# Antibody recognition of a YdhG-like protein

The target is a YdhG-like domain-containing protein from Cognatishimia.

Target sequence: MHFEDPDIATVFNAYPPDVQEGLLRLRALVFEVAAETPEIGSLKEVLRWGQPSYVTPDKKAATTLRLGPHKAARFALFAHCQSRVIADYAARYPGWDRIDGNRAVLFERADEIEPFRLRSLIKDALTYHLV

Starting Fv, with heavy (HC) and light (LC) chains each numbered sequentially: VH: QVQLQQSGPGLVKPSQTLSLTCTVAGGSIDSEYLSWSWIRQPAGKGLEWIGRIYYSGITIYNPSLKSRVTISVDTSKNQFSLRLSSVTAEDTAVYYCAREDLGYELPPGTSDVWGKGTTVTVSS VL: AIRMTQSPSSLSASVGDRVTITCQASQDIDDTLNWYQQKPGKAPKLLIYVASNLYTGVPSRFSGSGFGTDFTFTISSLQPEDIATYYCQQLGEYPWTFGQGTKLEIK

Predicted structure:
């Protein structure tokens, strides 16, 4: 796994192995969608709240995505709670995933990550301000 | 209700190592949902984050102090500790330990429980 | 490291006044900003997290707002017990950094 910032690699390594596996799979999806979406400019991986987060500083296209553990699940994919990203995802795919309000999609295991649905969420987040 | 109990000497000579301990009462230090940090405050000045330690023993330090700082955890004693080597008068401060949430109840890295502070004076 | 600049460094106000303190980050940190209150001889106490959310038990006269680089902390009606130094803290990038503080006194 490639990391430009060793502090970010350290944060991933600090998680329990099952959480780390799930978060690394979500991370891979974020980078894959970003690579397929040139209109967002460069993707930057940062530590917001000390957790892996994904921003687009050149174009300011994205609402920030964040990866981390969650109180009610093993791990989660977070979007800003005042964005419509999570709510729109839940409305598009009702009943497929566990949702925490307007802020997170929840997972217990890495095999719960369904790439087609999650890629759509990730793209909405990364292009959030480009409409 | 979790409390952080600080201990350690208040006077340290220049060039020696400052060593402080924080004991967790009313909760467990061995939690994958929390991390533990040290923050310091020189007299009449602002706060400086020193670093954090995860339950696993993994640490992240402020780069300004990284060459001199070690934070460690002893789960058998429910304690975490700060060692700051080669101290000078500039290290004179009140030192706080704090609990950081990892996104469980509060945003990750938010310090919701603080120790009362230990005043450390570096003087010959 | 991200520099956090608070304004003003100190201020005096009367009981009942509206008090405003600002924090400016040297780069975009979204809303990764907390506000703390510190009374003399005491540890800091969390008041506001994620720029605008009140921590449990914090009176509603305290509020915060902002996104990006510019953040505002407000006490809508100053009370005598609000005499303290107030700090912002950014958590957008390591190392976590604090503003230099704003000392609030009663006239």
């Amino acid at each position: 796994m490639h990391f430009e910032d060793p502090d970010i690699a350290t944060v991933f390594n600090a998680y329990p192995p099952d959480v780390q596996e799930g978060l690394l799979r979500l991370r891979a999806l974020v980078f894959e969608v970003a690579a397929e979406t040139p209109e967002i400019g460069s993707l930057k991986e940062v530590l917001r709240w000390g957790q892996p987060s994904y921003v687009t500083p050149d174009k300011k296209a994205a609402t920030t995505l964040r990866l981390g553990p969650h109180k009610a699940a093993r791990f989660a994919l977070f979007a800003h709670c005042q964005s419509r990203v999570i709510a729109d995802y839940a409305a598009r795919y009702p009943g497929w995933d566990r949702i925490d309000g307007n802020r997170a999609v929840l997972f217990e295991r890495a095999d719960e990550i369904e790439p087609f649905r999650l890629r759509s969420l990730i793209k909405d987040a990364l292009t959030y301000h480009l409409v | 209700q979790v409390q952080l109990q600080q201990s350690g000497p208040g006077l340290v000579k220049p060039s020696q190592t400052l060593s402080l301990t924080c004991t967790v009462a009313g909760g467990s230090i061995d939690s994958e949902y929390l991390s533990w940090s040290w923050i310091r405050q020189p007299a009449g000045k602002g706060l400086e984050w020193i670093g954090r330690i995860y339950y696993s023993g993994i640490t992240i330090y402020n780069p300004s102090l990284k060459s001199r700082v070690t934070i460690s955890v002893d789960t058998s004693k429910n304690q975490f500790s700060l060692r700051l080597s080669s101290v000078t008068a500039e290290d004179t401060a009140v030192y706080y330990c704090a609990r950081e949430d990892l996104g469980y109840e509060l945003p990750p890295g938010t310090s919701d429980v603080w120790g009362k502070g230990t005043t450390v004076t570096v003087s010959s | 490291a991200i520099r956090m600049t608070q304004s003003p460094s100190s201020l005096s106000a009367s009981v009942g006044d509206r008090v405003t303190i600002t924090c400016q980050a040297s780069q975009d940190i979204d809303d990764t900003l907390n506000w703390y209150q510190q009374k003399p001889g005491k540890a800091p106490k969390l008041l506001i997290y994620v720029a605008s959310n009140l921590y449990t038990g914090v009176p509603s006269r305290f509020s915060g707002s902002g996104f990006g680089t510019d953040f505002t902390f407000t006490i809508s009606s100053l009370q005598p017990e609000d005499i303290a130094t107030y700090y912002c803290q950014q958590l957008g990038e390591y190392p976590w950094t604090f503003g230099q503080g704003t000392k609030l006194e009663i006239k």

Every structure and binding effect described here is a computational prediction rather than a measurement.

## The light- and heavy-chain loops

In silico, threonine in place of LC Asn53 should raise affinity for the target. Neither side chain at this CDR-L2 position keeps a lasting contact with the target, so the contacts do not explain the gain. The variant becomes the baseline, the best design so far, on which further edits are made.

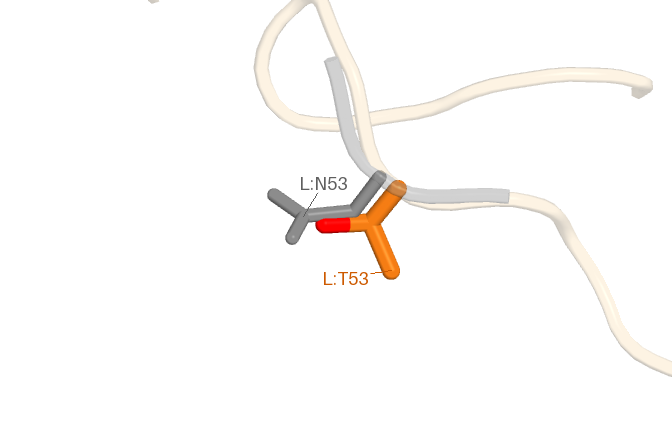
Threonine (orange) replaces LC Asn53 (gray), with no target residue (blue elsewhere) near enough to draw. Each close-up shows one of several predicted models, with close polar atoms joined by dashes; the text goes by what most predictions agree on, which may be fewer bonds.

The variant with glycine in place of HC Tyr54 and glutamine in place of HC Leu102 is predicted to perform far worse than the baseline. Beforehand, HC Tyr54 in CDR-H2 rests against target Ala14, and the HC Leu102 backbone in CDR-H3 hydrogen-bonds to target Gln51. Afterwards, no reliable complex emerges. Removing the ring may leave a gap, but the edits cannot be judged separately.

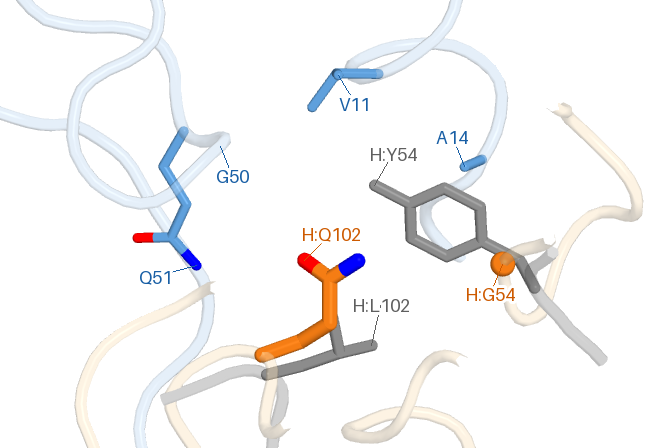
Glycine at HC 54 and glutamine at HC 102 are overlaid on the baseline pose, beside target Val11, Ala14, Gly50 and Gln51.

With asparagine in place of both LC Thr32 and LC Gly92, the antibody is expected to bind far more weakly. In the baseline, LC Thr32 in CDR-L1 lies against target Arg48 and Trp49, while the LC Gly92 backbone in CDR-L3 hydrogen-bonds to that arginine. The variant cannot be placed with confidence, and this pair alone does not show which edit is responsible.

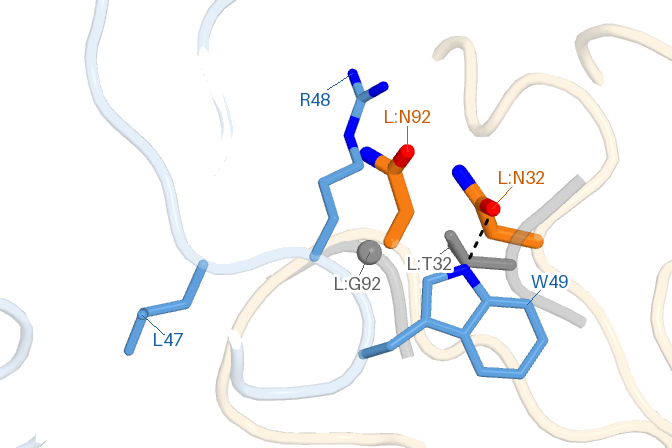
Asparagines replace LC Thr32 and LC Gly92 near target Leu47, Arg48 and Trp49.

Aspartate in place of HC Ser56, with leucine in place of HC Pro107, makes for a much worse predicted binder. The serine only grazes target Ala14, and the aspartate does little more at target Asn13 and Ala14. In CDR-H3, leucine gives up the proline's packing against target Trp49, and neighbouring HC Pro108 loses target Gln51. Proline stiffens loops and sits well on aromatic rings, so its loss is a plausible cause, though the new charge may contribute.

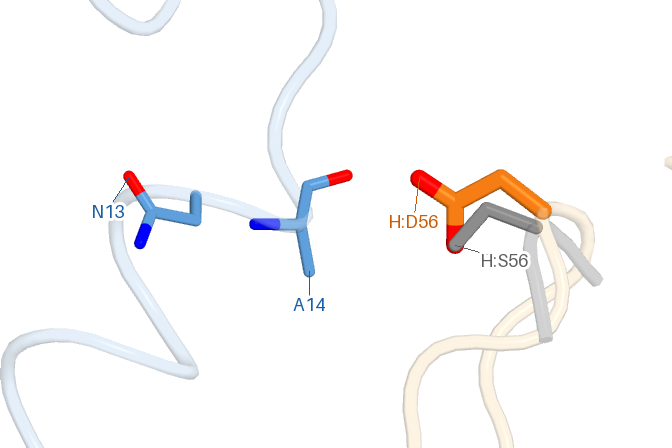
Aspartate replaces HC Ser56 beside target Asn13 and Ala14.

## Around target Arg48 and Trp49

Tyrosine in place of HC Thr110 seems roughly neutral for modelled binding. This CDR-H3 threonine only brushes target Trp49, and the larger ring finds no steady partner. HC Leu106 gains contact with target Arg103 without evident benefit, and the edit is not kept.

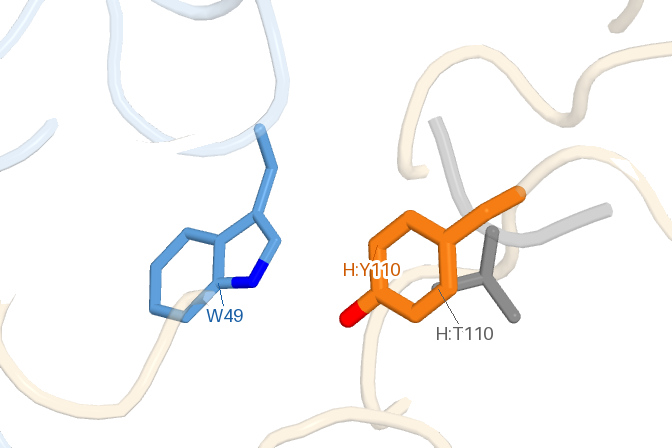
Tyrosine replaces HC Thr110 near target Trp49.

With tryptophan in place of LC Thr32, interaction with the target is predicted to be strongly disfavoured. Threonine fits against target Arg48 and Trp49, whereas the variant has no well-defined binding mode. The bulky indole probably needs more room than the site offers.

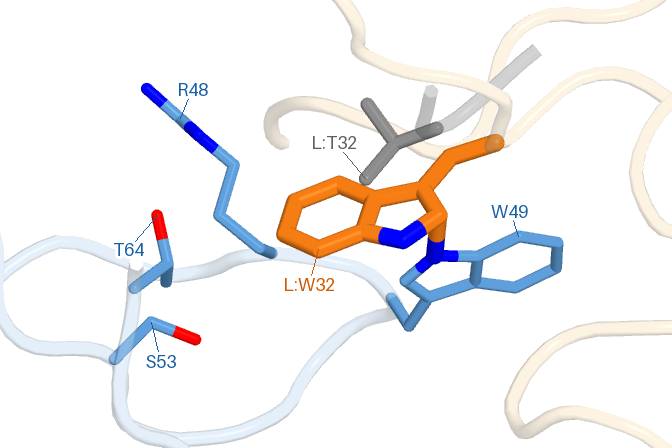
Tryptophan replaces LC Thr32 among target Arg48, Trp49, Ser53 and Thr64.

In silico, asparagine in place of LC Thr32, now alone, should sharply lower affinity. Again no dependable complex forms, so this edit suffices to explain the earlier double-asparagine result. Asparagine is close to threonine in size but more polar and without its methyl group, which suggests that packing against target Arg48 and Trp49 depends on shape and some nonpolar surface.

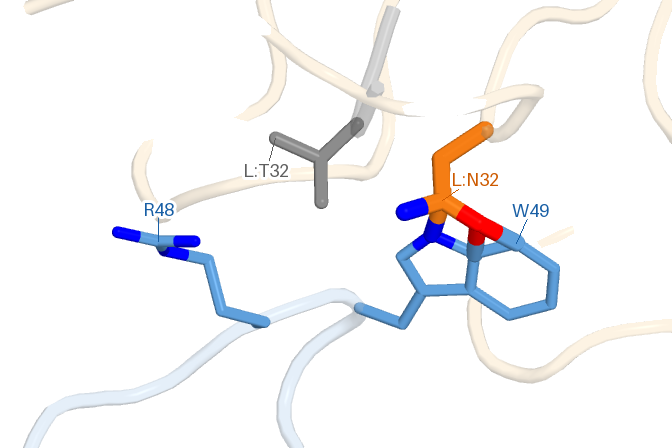
Asparagine replaces LC Thr32 beside target Arg48 and Trp49.

The variant with glutamine in place of LC Asp30 performs far worse than the baseline in the calculations. The CDR-L1 aspartate forms a salt bridge with target Arg48 and a hydrogen bond with target Thr64. With glutamine, the antibody's placement becomes uncertain. An amide can hydrogen-bond but cannot balance the arginine's charge, which is the likely deficit.

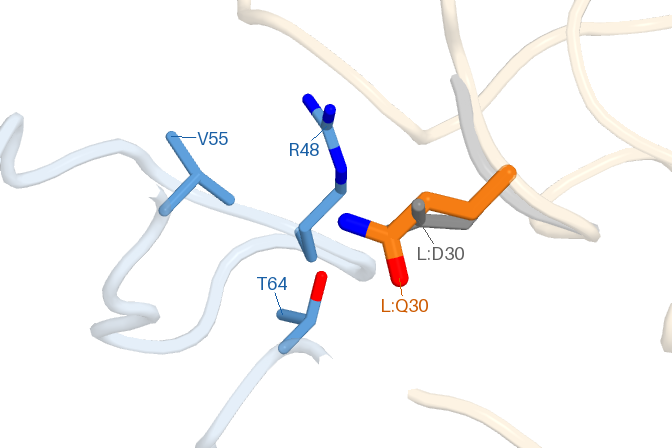
Glutamine at LC 30 is overlaid on the baseline pose, near target Arg48, Val55 and Thr64.

## The target helix at Ala14 and the adjoining surface

With asparagine in place of HC Ser56, the antibody is predicted to bind more strongly. Serine merely skims target Ala14, whereas asparagine hydrogen-bonds to its backbone. Helix ends expose unpaired backbone groups, and the longer amide appears to have the reach to use one. The edit joins the baseline.

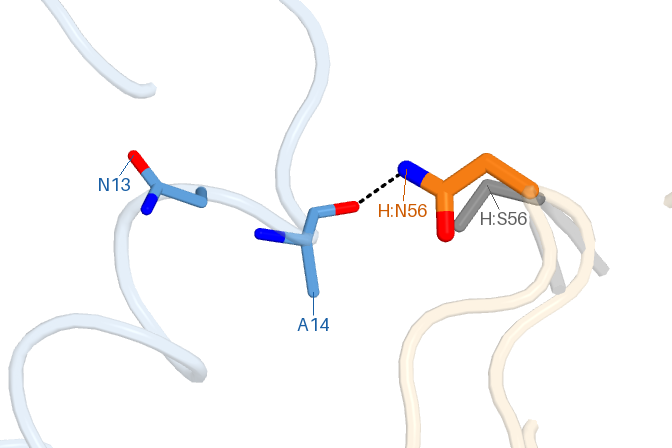
Asparagine replaces HC Ser56 beside target Asn13 and Ala14.

Threonine in place of HC Ile58, with glutamate in place of LC Asp30, makes for a better computed binder. The smaller threonine keeps contact with target Ala14 and exchanges target Asn13 for Thr10. Nearby, HC Asn56 adds a hydrogen bond to the target Asn13 backbone and settles against target Ala14. Glutamate preserves the links to target Arg48 and Thr64, although LC Phe67 loses target His80. Since glutamate is as long as glutamine, charge looks like the requirement at LC 30. Both edits are carried forward, and neither can be credited alone.

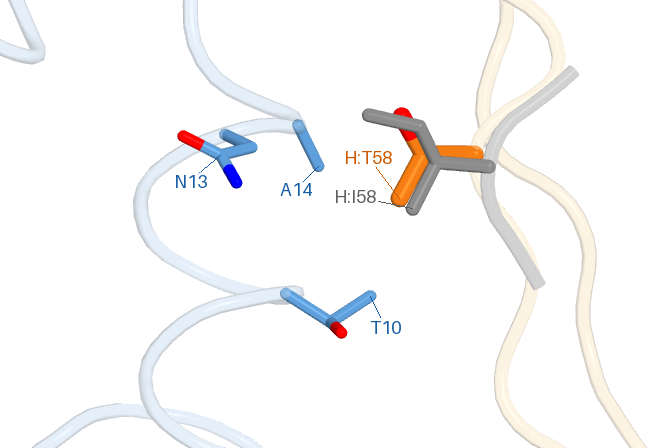
Threonine replaces HC Ile58 alongside target Thr10, Asn13 and Ala14.

Glutamine in place of HC Asn56, with isoleucine back in place of HC Thr58, seems to hurt modelled binding badly. Glutamine still bonds to the target Ala14 backbone, but loses the packing there and the bond to target Asn13. Isoleucine touches target Thr10, Asn13 and Ala14. Farther off, LC Thr32 loses target Arg48 and LC Phe67 regains target His80. The two larger side chains may together fit the helix less well.

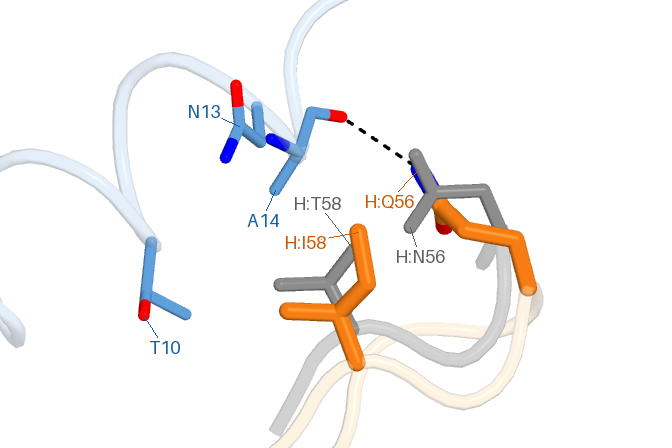
Glutamine replaces HC Asn56 and isoleucine replaces HC Thr58 near target Thr10, Asn13 and Ala14.

With asparagine in place of HC Pro108 and proline in place of LC Val50, interaction is expected to be disfavoured. Both original residues lie against target Trp49, and HC Pro108 also meets target Gln51. The asparagine instead hydrogen-bonds to the target Trp49 backbone, while the new CDR-L2 proline makes no lasting contact. The antibody shifts, gaining other light-chain contacts with that tryptophan but losing heavy-chain contacts with target Thr10 and Gln51. The new bonds apparently do not repay the lost nonpolar packing.

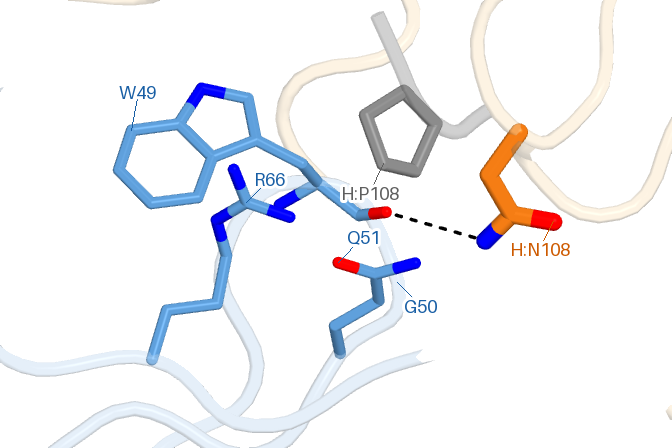
Asparagine replaces HC Pro108 among target Trp49, Gly50, Gln51 and Arg66.

In silico, methionine in place of HC Tyr54 should greatly lower affinity. The ring packs against target Ala14, which the flexible methionine scarcely reaches. HC Asn56 also loses its packing there and its bond to the target Asn13 backbone, suggesting that tyrosine helps seat CDR-H2 on the helix.

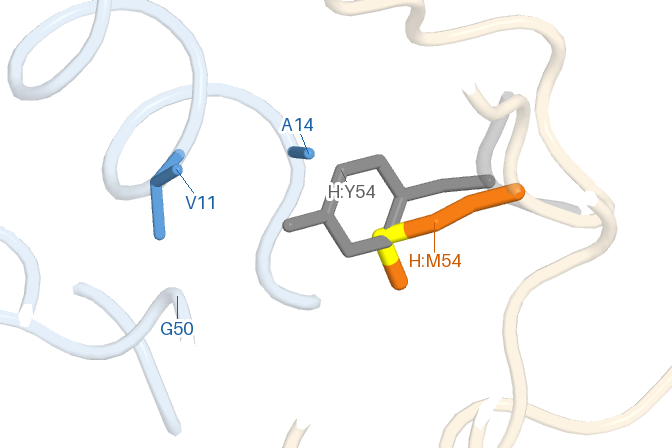
Methionine replaces HC Tyr54 near target Val11, Ala14 and Gly50.

## The target surface at Pro16 and Pro69 to Arg74

The variant with tyrosine in place of HC Glu32 and asparagine in place of LC Gly92 is predicted to outperform the baseline. In CDR-H1, glutamate touches target Pro16 and forms a salt bridge with target Arg74. Tyrosine instead lies against target Pro16, Pro69 and Arg74 and hydrogen-bonds to the backbone of target His70 and Ala73, a setting suited to a ring with a polar tip. LC Asn92 hydrogen-bonds to target Arg48, as the glycine backbone does in the baseline.

HC Tyr33, Tyr55 and Leu102 gain packing against target Lys71, Tyr15 and Pro69, respectively. The losses include the salt bridge from HC Glu105 to target Lys71 and the backbone bond from LC Asp28 to target Arg48. Both edits enter the baseline, with their separate shares unresolved.

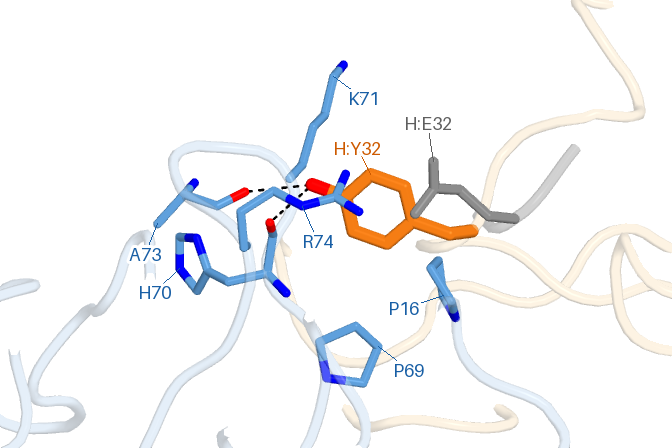
Tyrosine replaces HC Glu32 among target Pro16, Pro69, His70, Lys71, Ala73 and Arg74.

With valine in place of HC Tyr32, the antibody is computed to bind far more weakly. Valine retains only the contact with target Pro16. HC Tyr33 gains target His70, but HC Tyr55, Leu102 and Tyr104 lose target Tyr15, Pro69 and His70, respectively. A nonpolar side chain therefore seems insufficient without tyrosine's reach and hydroxyl group, and the tyrosine stays.

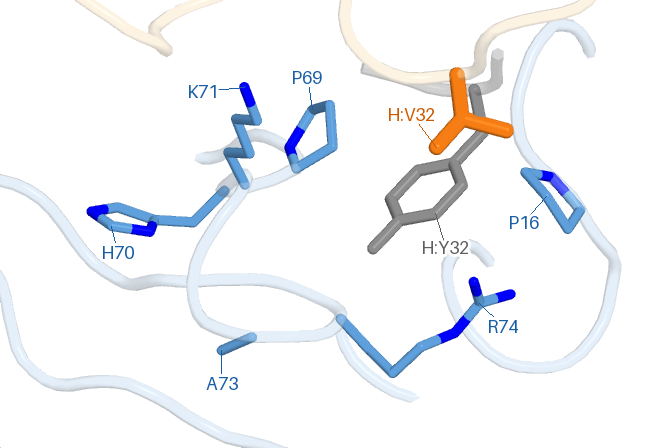
Valine replaces HC Tyr32 among target Pro16, Pro69, His70, Lys71, Ala73 and Arg74.

## The whole interface

The best design overall carries HC Tyr32, Asn56 and Thr58 with LC Glu30, Thr53 and Asn92. It is predicted to bind far better than the starting antibody, and its interface is modelled with confidence.

Final sequence: VH: QVQLQQSGPGLVKPSQTLSLTCTVAGGSIDSYYLSWSWIRQPAGKGLEWIGRIYYNGTTIYNPSLKSRVTISVDTSKNQFSLRLSSVTAEDTAVYYCAREDLGYELPPGTSDVWGKGTTVTVSS VL: AIRMTQSPSSLSASVGDRVTITCQASQDIEDTLNWYQQKPGKAPKLLIYVASTLYTGVPSRFSGSGFGTDFTFTISSLQPEDIATYYCQQLNEYPWTFGQGTKLEIK

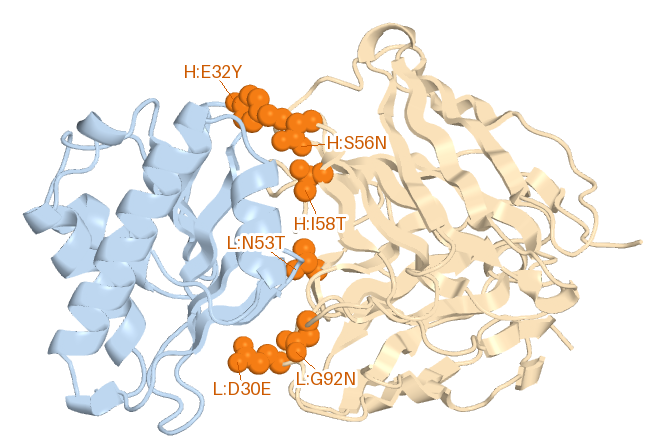
The final complex shows the target in pale blue and the antibody in pale orange, with side chains that differ from the start as orange spheres.

Around target Arg48 and Trp49, the predictions favour an acid at LC 30, compact threonine at LC 32, and nonpolar packing from HC Pro107, HC Pro108 and LC Val50, although those three are tested only in paired edits. At the helix ending in target Ala14, they favour an aromatic ring at HC 54 and a short amide at HC 56 that reaches the target backbone, accompanied by threonine at HC 58. Between target Pro16 and Arg74, they favour tyrosine at HC 32, which supplies both packing and hydrogen bonds.

They argue against neutralising LC 30, putting a bulky ring or an amide at LC 32, trading the packing around target Trp49 for polar contacts, and replacing the rings at HC 32 and HC 54 with small or flexible side chains.